# Minibinder substitutions against a DUF4031 domain-containing protein

The target is a DUF4031 domain-containing protein.

Target sequence: MTVLIDEPMWPAHGTIWGHLVSDDSLEELHRFARAAGLPPRSFDLDHYDVPVDRHDELVAAGAVPVSYRELVVRLRSSGLRVRGRDRDAERAHRGTRSAH

Starting minibinder sequence: SEEEIKGIYERLWSRASPEFRRVLRAIFAKFFPLYLRAARAGSPDAEELFDTFDFLEDDAMRALNEGELIYRDFFGESQ

Predicted complex (target, then binder):
Amino acid sequence: MTVLIDEPMWPAHGTIWGHLVSDDSLEELHRFARAAGLPPRSFDLDHYDVPVDRHDELVAAGAVPVSYRELVVRLRSSGLRVRGRDRDAERAHRGTRSAH
Amino acid sequence: SEEEIKGIYERLWSRASPEFRRVLRAIFAKFFPLYLRAARAGSPDAEELFDTFDFLEDDAMRALNEGELIYRDFFGESQ
């Protein structure tokens, strides 16, 4: 059960962004993110967006650095990946559970 | 499919900043020929490579829709 982080490579809004995922469960991912103080808005169904400024501290907290390609492969293999075509349906599904 | 990946490229390119376009071009130059080769060979690598493009589109949509707010949550300012 591992929290993974890729090399930041996505320039936007004056910083460079990477991703934080779990290869096991969203519960593990959320637990790690809360402990690290990541803002909830950064979460997007199956990952957190993280700025380069936070990369080294997340690695120090136990996130394992991997390449972008390896991160996506691991995320899909875990069963947590929500593909682009499935995003609306998944948000609706989670929203239904939340409303109860 | 090759058509889905080309669609991803076109959608992202049309809305991307100059900085993001450089990254987008580099990623496609590296991975799209690999995808075509794997798909032609019937390799399971083709699906793996498709997933990297699909994930890339998720990033762009977040950046366009919520990126400033996410940045502000981390840093307390807008850029």
């Amino acid at each position: 059960m591992t929290v993974l982080i890729d090399e930041p490579m996505w320039p936007a809004h004056g910083t460079i962004w990477g991703h934080l995922v779990s290869d096991d469960s969203l519960e593990e991912l959320h637990r790690f993110a809360r402990a690290a103080g990541l803002p909830p808005r950064s979460f997007d169904l199956d990952h957190y967006d993280v700025p380069v400024d936070r990369h080294d501290e997340l690695v120090a907290a136990g996130a394992v650095p991997v390449s972008y390609r390896e991160l996506v492969v691991r995320l899909r293999s875990s069963g947590l990946r929500v593909r682009g075509r499935d995003r609306d349906a998944e948000r609706a599904h989670r929203g239904t559970r939340s409303a109860h | 499919s090759e058509e889905e990946i080309k669609g991803i490229y076109e959608r992202l390119w049309s809305r991307a900043s100059p900085e993001f376009r450089r990254v987008l071009r580099a990623i496609f130059a590296k991975f799209f020929p690999l995808y075509l080769r794997a798909a032609r060979a019937g390799s399971p690598d083709a699906e793996e490579l498709f997933d990297t493009f699909d994930f890339l589109e998720d990033d762009a949509m977040r950046a366009l829709n919520e990126g400033e707010l996410i940045y502000r949550d981390f840093f307390g300012e807008s850029q």

All structures here are computational predictions, and every outcome is calculated from the modelled interface rather than measured.

## 1. Mutant D73E

Problem: What does D73E, which lengthens an acidic side chain in binder helix 3, do to binding?

Solution: Predicted binding is about the same. Either acid rests against target P39 and R41 and forms a salt bridge with that arginine, so the extra length appears to add little. The starting design remains the parent sequence, on which the next mutant is built.

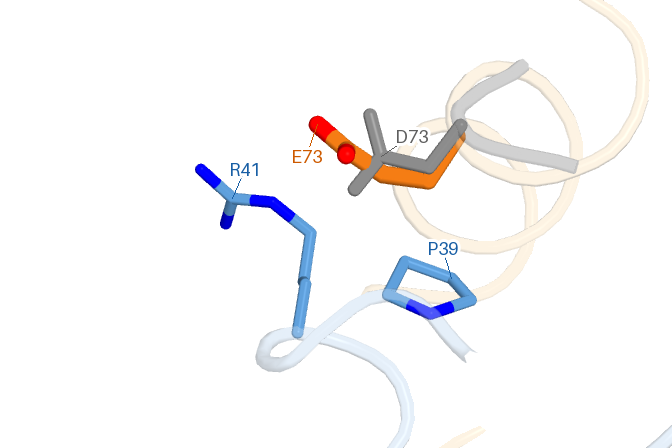
D73E beside target P39 and R41, with the old side chain in gray, the new one in orange and target residues in blue. Each close-up shows one of several predicted models, with close polar atoms joined by dashes; the discussion ignores those that don't recur across predictions.

## 2. Mutant F20Q

Problem: F20Q exchanges an aromatic ring in binder helix 2 for an amide. How does this mutant fare?

Solution: It is predicted to bind better. Phenylalanine lies against target W10. Glutamine keeps that contact, reaches target P11 and hydrogen-bonds to its backbone, a plausible source of the gain. Elsewhere, binder F31 meets target R69 and binder F55 meets target L75, while binder I27 leaves target W10. F20Q joins the parent sequence.

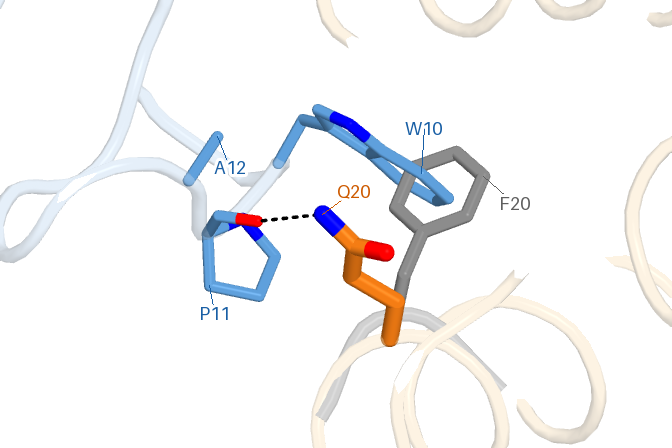
F20Q with target W10, P11 and A12.

## 3. Mutant T52L

Problem: What follows when T52L puts a larger, nonpolar side chain in binder helix 3?

Solution: Predicted affinity hardly moves. Both residues contact target Y68 and R69, and the hydrogen bond to Y68 survives because it uses the binder's backbone. Leucine also reaches target V72, without evident benefit. The parent sequence keeps T52.

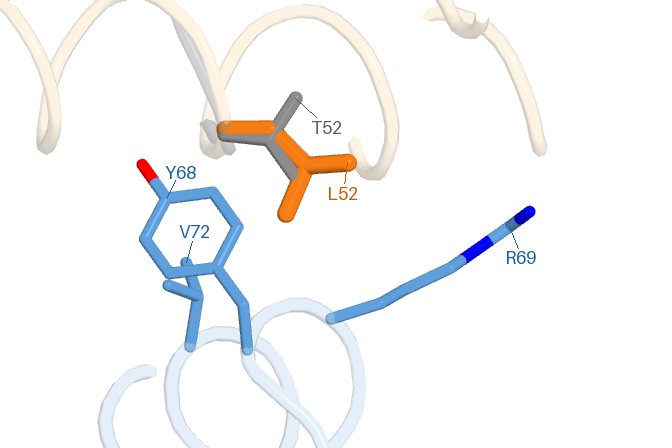
T52L with target Y68, R69 and V72.

## 4. Mutant E68Q

Problem: E68Q removes a negative charge from binder helix 3 while preserving size. What is the effect?

Solution: The mutant is expected to bind about as well as the parent sequence. The hydrogen bond from this residue's backbone to target H13 gives way to a glancing contact. Elsewhere, binder E4 gains a salt bridge with target R85, and binder D58 loses packing against target R87. These shifts may offset one another, and E68 stays.

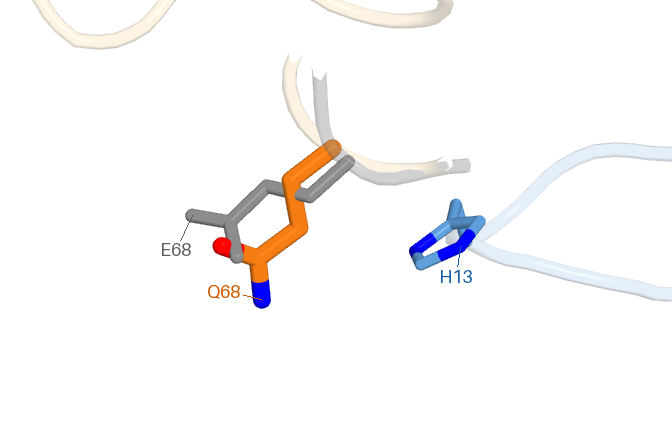
E68Q next to target H13.

## 5. Mutant F74N

Problem: How does binding respond to F74N, which places a small amide near the end of binder helix 3?

Solution: Predicted binding is weaker. The phenyl ring nestles among target W17, L38, P39, S42, P51 and R54. Asparagine retains packing only with P39 and P51, and its new hydrogen bonds to S42 and R54 apparently cannot make up for the lost surface. F74 is kept.

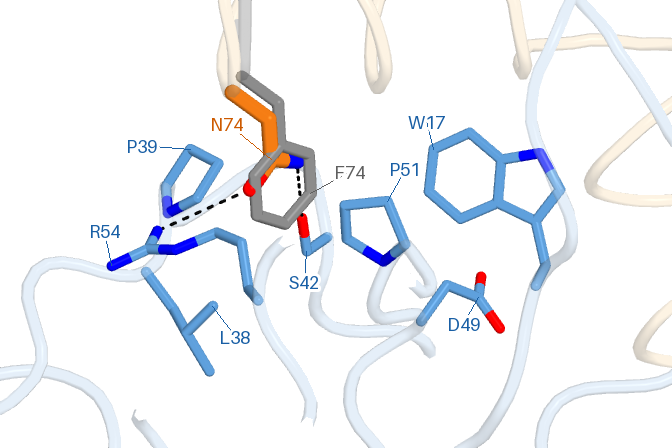
F74N among target W17, L38, P39, S42, P51 and R54.

## 6. Mutant Q20W

Problem: Q20W installs a large aromatic side chain in binder helix 2. What happens?

Solution: The substitution is predicted to diminish binding. Tryptophan touches target W10 but gives up both the packing and the hydrogen bond with target P11. Binder I27, F31 and F55 also lose contact with target M9, R69 and L75, respectively. Both aromatics tried here trail glutamine, suggesting that its hydrogen bond matters more than bulk. Q20 remains.

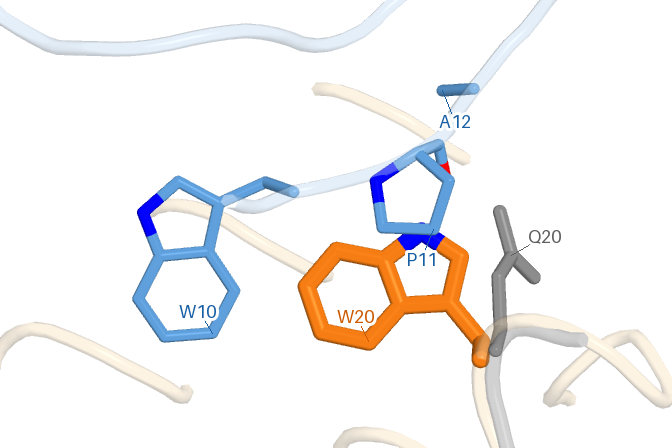
Q20W with target W10, P11 and A12.

## 7. Mutant A63L

Problem: What results from A63L, which enlarges a nonpolar side chain midway along binder helix 3?

Solution: Predicted affinity rises sharply. Alanine only grazes target W10, A12 and H13. Leucine settles against target W17 and D49, and its backbone hydrogen-bonds to target H13, so it probably fills space that alanine leaves empty.

Nearby polar contacts also rearrange. Binder D58 gains a hydrogen bond to the backbone of target G84, and binder D59 gains one to target H47. Salt bridges from binder D58 to target R87 and from binder R62 to target D49 disappear. A63L is carried forward with F20Q.

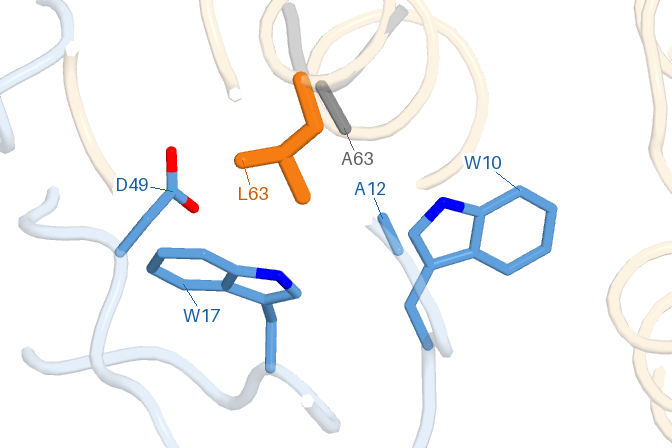
A63L with target W10, A12, W17 and D49.

## 8. Mutant F74Y

Problem: F74Y adds a hydroxyl to the ring at binder position 74. How does the mutant compare?

Solution: Predicted binding is essentially unchanged. Tyrosine preserves the ring's packing and adds hydrogen bonds to target S42 and the backbone of target D49. These may only repay the cost of taking the hydroxyl out of water. The parent sequence retains F74.

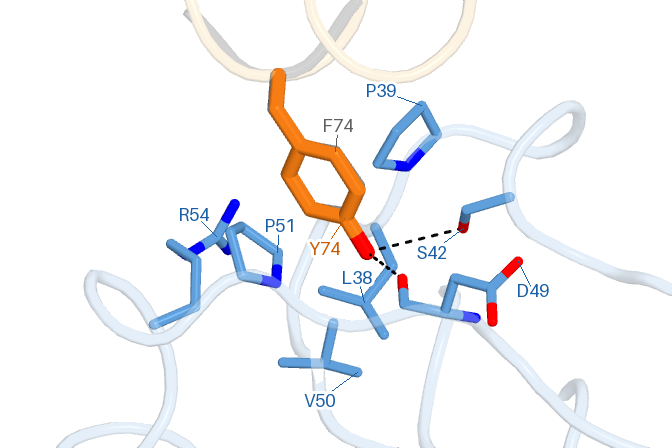
F74Y among target L38, P39, S42, D49, P51 and R54.

## 9. Mutant F31Y

Problem: What does F31Y, the same chemical change in binder helix 2, do?

Solution: The mutant is predicted to bind about equally well. Phenylalanine leans on target Y68 and R69, whereas tyrosine keeps only R69, which suggests that this ring's contact with Y68 contributes little. F31Y is not adopted.

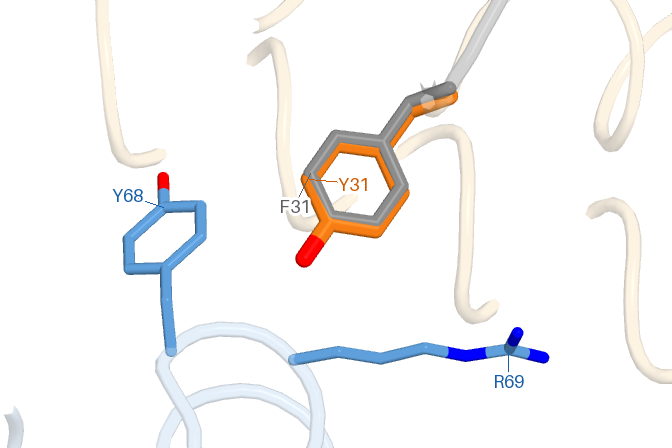
F31Y beside target Y68 and R69.

## 10. Mutant F75S

Problem: F75S replaces a ring near the end of binder helix 3 with a small polar group. What is the outcome?

Solution: Predicted affinity holds roughly steady. Phenylalanine covers target P51 and D53, while serine makes no lasting contact. Binder Y71 shifts from target H13 to target P51 and may partly compensate. F75 stays, although it seems more dispensable than its neighbor F74.

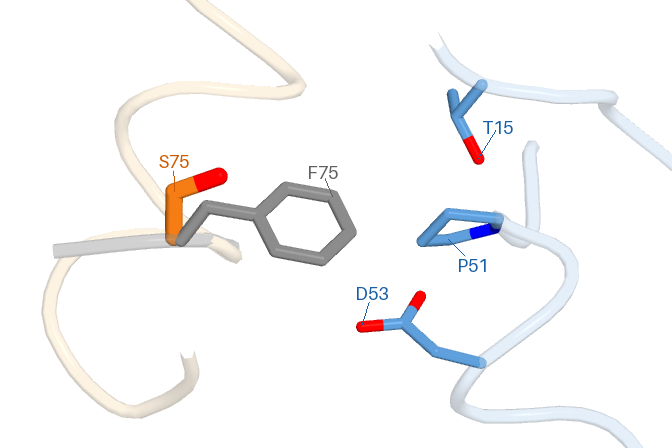
F75S with target T15, P51 and D53.

## 11. Mutant E47S

Problem: What happens when E47S removes an acid early in binder helix 3?

Solution: Little change in binding is predicted. A salt bridge with target R83 is exchanged for a hydrogen bond to target R76, perhaps an even trade. Binder R62 also loses its hydrogen bond to the backbone of target F43. The parent sequence keeps E47.

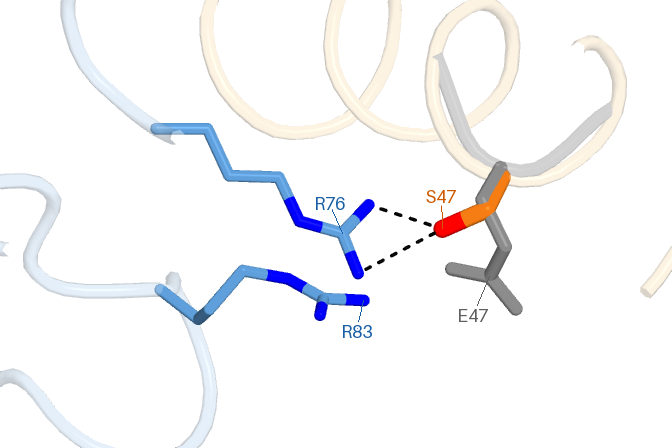
E47S with target R76 and R83.

## 12. Mutant D45L

Problem: D45L turns an acid near the start of binder helix 3 into a hydrophobic residue. How does it fare?

Solution: This mutant is expected to be a weaker binder. Both side chains merely brush target R69. Binder R62 loses its hydrogen bond to the backbone of target F43, but E47S loses that too without penalty, so the contacts do not explain the result. D45 is retained.

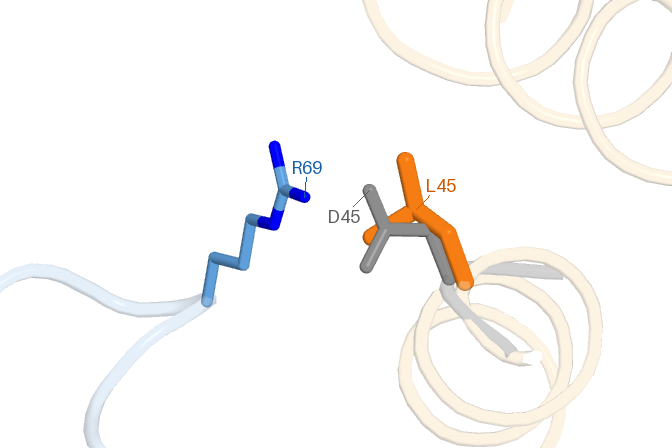
D45L near target R69.

## 13. Mutant R62D

Problem: What is the effect of R62D, a charge reversal in the middle of binder helix 3?

Solution: Predicted affinity falls. Arginine lies along target D44 and hydrogen-bonds to the backbone of target R41 and F43. Aspartate loses those bonds and brings negative charge close to target D44 and D49. Repulsion and the missing bonds probably both contribute. R62 stays.

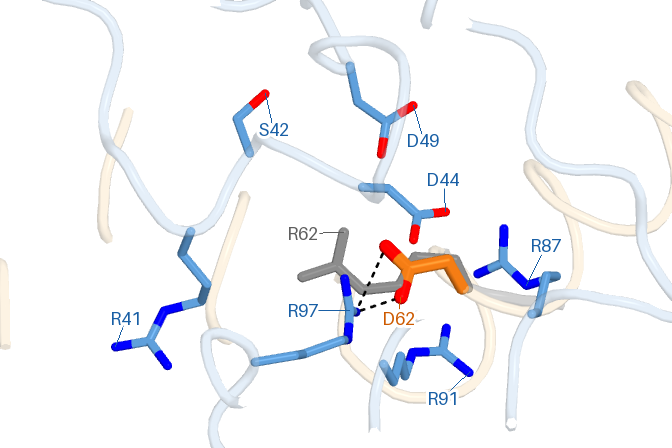
R62D with target R41, S42, D44, D49 and R87.

## 14. Mutant L63R

Problem: L63R introduces a long, positively charged side chain at binder position 63. What follows?

Solution: The mutant is predicted to bind worse. Arginine still contacts target W17 and D49, adds target W10 and forms a salt bridge with D49. Binder D58 and R62 gain salt bridges too. However, hydrogen bonds to target H13, H47 and G84 are lost across the interface. Since leucine outperforms both alanine and arginine, the site seems to suit moderate nonpolar bulk. L63 is kept.

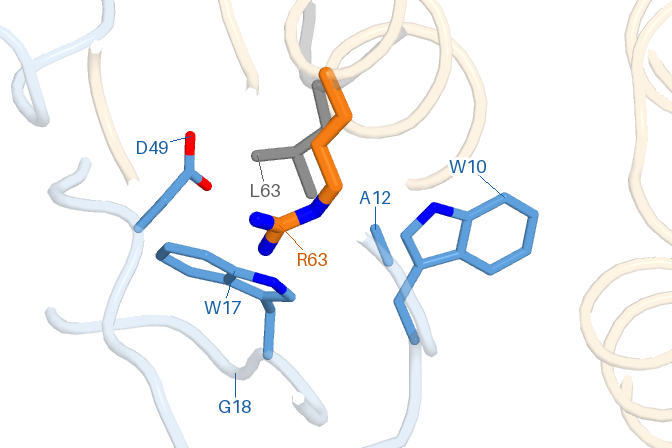
L63R with target W10, A12, W17, G18 and D49.

## 15. Mutant I70P

Problem: How does I70P, in the later part of binder helix 3, affect binding?

Solution: Predicted binding is far weaker. Isoleucine fits against target W17, R41 and S42, while proline only skims W17 and R41. Proline also lacks the amide hydrogen that a helix relies on. A distorted helix could explain why binder L56, E68 and D73 lose interactions with target W10, H13 and R41, respectively. I70 remains.

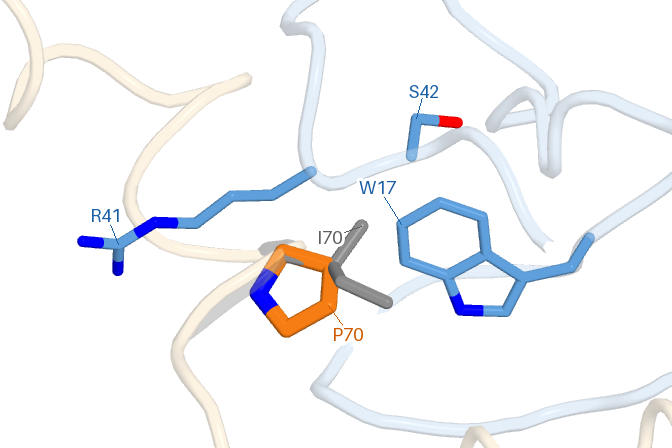
I70P with target W17, R41 and S42.

## 16. Mutant D59S

Problem: D59S swaps an acid in binder helix 3 for a small neutral residue. What is the result?

Solution: The substitution is predicted to boost binding. Aspartate hydrogen-bonds to target H19 and H47 but sits near the like charge of target D49. Serine gives up the H47 bond while resting against H19 and keeping that bond, so relief of repulsion is a likely explanation. Salt bridges also form from binder D58 to target R87 and from binder R62 to target D44. D59S enters the parent sequence.

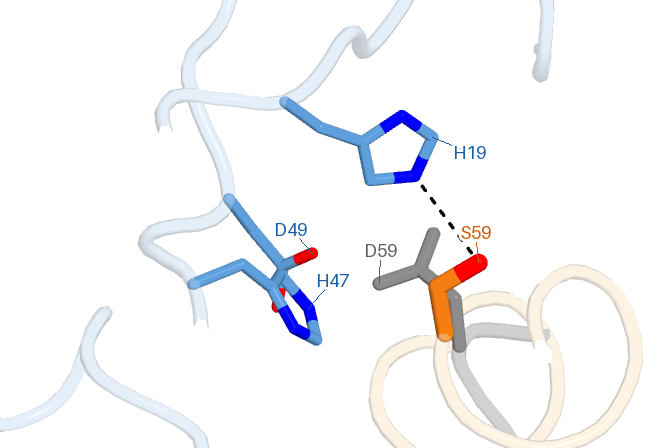
D59S with target H19, H47 and D49.

## 17. Mutant D51E

Problem: What does D51E, which extends an acid in binder helix 3, change?

Solution: Predicted affinity is much the same. Glutamate still lies against target R76 and now touches target R83, while the salt bridge moves from R76 to target R81. This arginine cluster appears to offer a partner for either length. D51 stays.

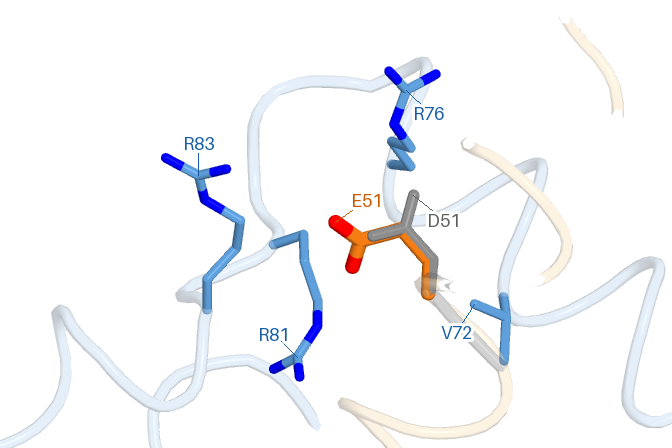
D51E with target V72, R76, R81 and R83.

## 18. Mutant E68D

Problem: E68D shortens the side chain at binder position 68 and preserves its charge. How does it compare?

Solution: It is expected to bind on a par with the parent sequence. Aspartate keeps the backbone hydrogen bond to target H13 and adds packing and a side-chain hydrogen bond with it. Glutamate, glutamine and aspartate all perform alike, so these details seem to matter little. E68 is retained.

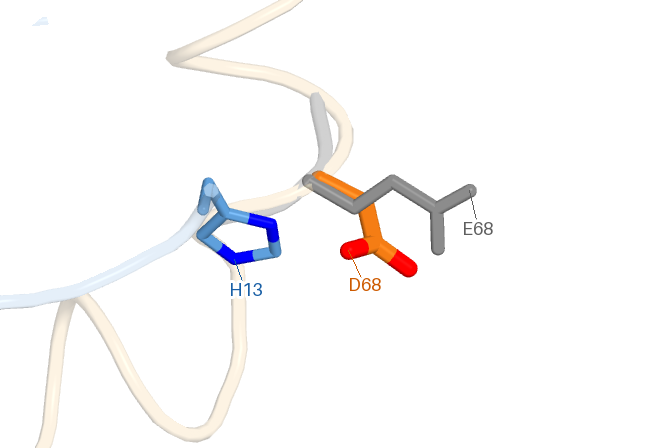
E68D next to target H13.

## 19. Mutant F74A

Problem: What happens when F74A trims the side chain at binder position 74 to a methyl group?

Solution: The mutant is predicted to bind worse. Of the ring's partners, alanine reaches only target P39. Binder F75 moves onto target W17, L38 and P39, but binder D73 loses its packing with target P39 and R41. Together with the asparagine and tyrosine results, this suggests that position 74 needs a large ring. F74 stays.

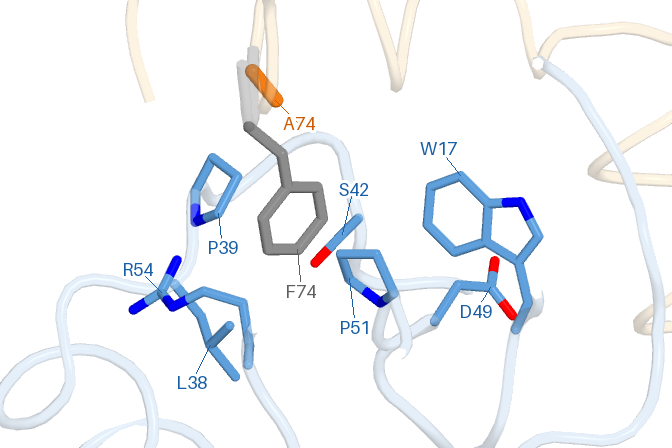
F74A among target W17, L38, P39, S42, P51 and R54.

## What this target wants from a binder

The best design overall is F20Q + D59S + A63L, which is predicted to bind far better than the starting design and has a confidently modelled interface.

Final sequence: SEEEIKGIYERLWSRASPEQRRVLRAIFAKFFPLYLRAARAGSPDAEELFDTFDFLEDSAMRLLNEGELIYRDFFGESQ

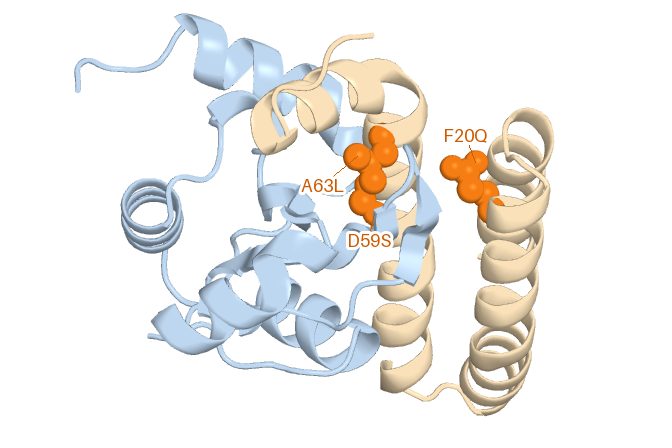
The final complex, with the target in pale blue, the binder in pale orange and the side chains of F20Q + D59S + A63L as orange spheres.

The predictions favor an interface carried mainly by binder helix 3, with hydrophobic side chains gathered around target W17: leucine at 63, isoleucine at 70, and phenylalanine or tyrosine at 74. Binder F55 also lies in a broad pocket that includes target H19, Y68 and V72, although no mutant tests its contribution.

Among polar residues, the models prefer glutamine at binder position 20, bonding to the backbone of target P11. Near the target's acidic D44 and D49, they favor a small neutral serine at binder position 59 and arginine at 62. Binder acids at 51, 54 and 58 complement target R76, R81 and R87. Binder positions 31, 47, 51, 52, 68, 73 and 75 tolerate the substitutions tried, and added contacts there bring no clear predicted gain.

In the binder, the predictions argue most strongly against proline at 70 and alanine at 63. They also disfavor acids at 59 or 62, arginine at 63, aromatics at 20, small residues at 74 and, for unclear reasons, leucine at 45.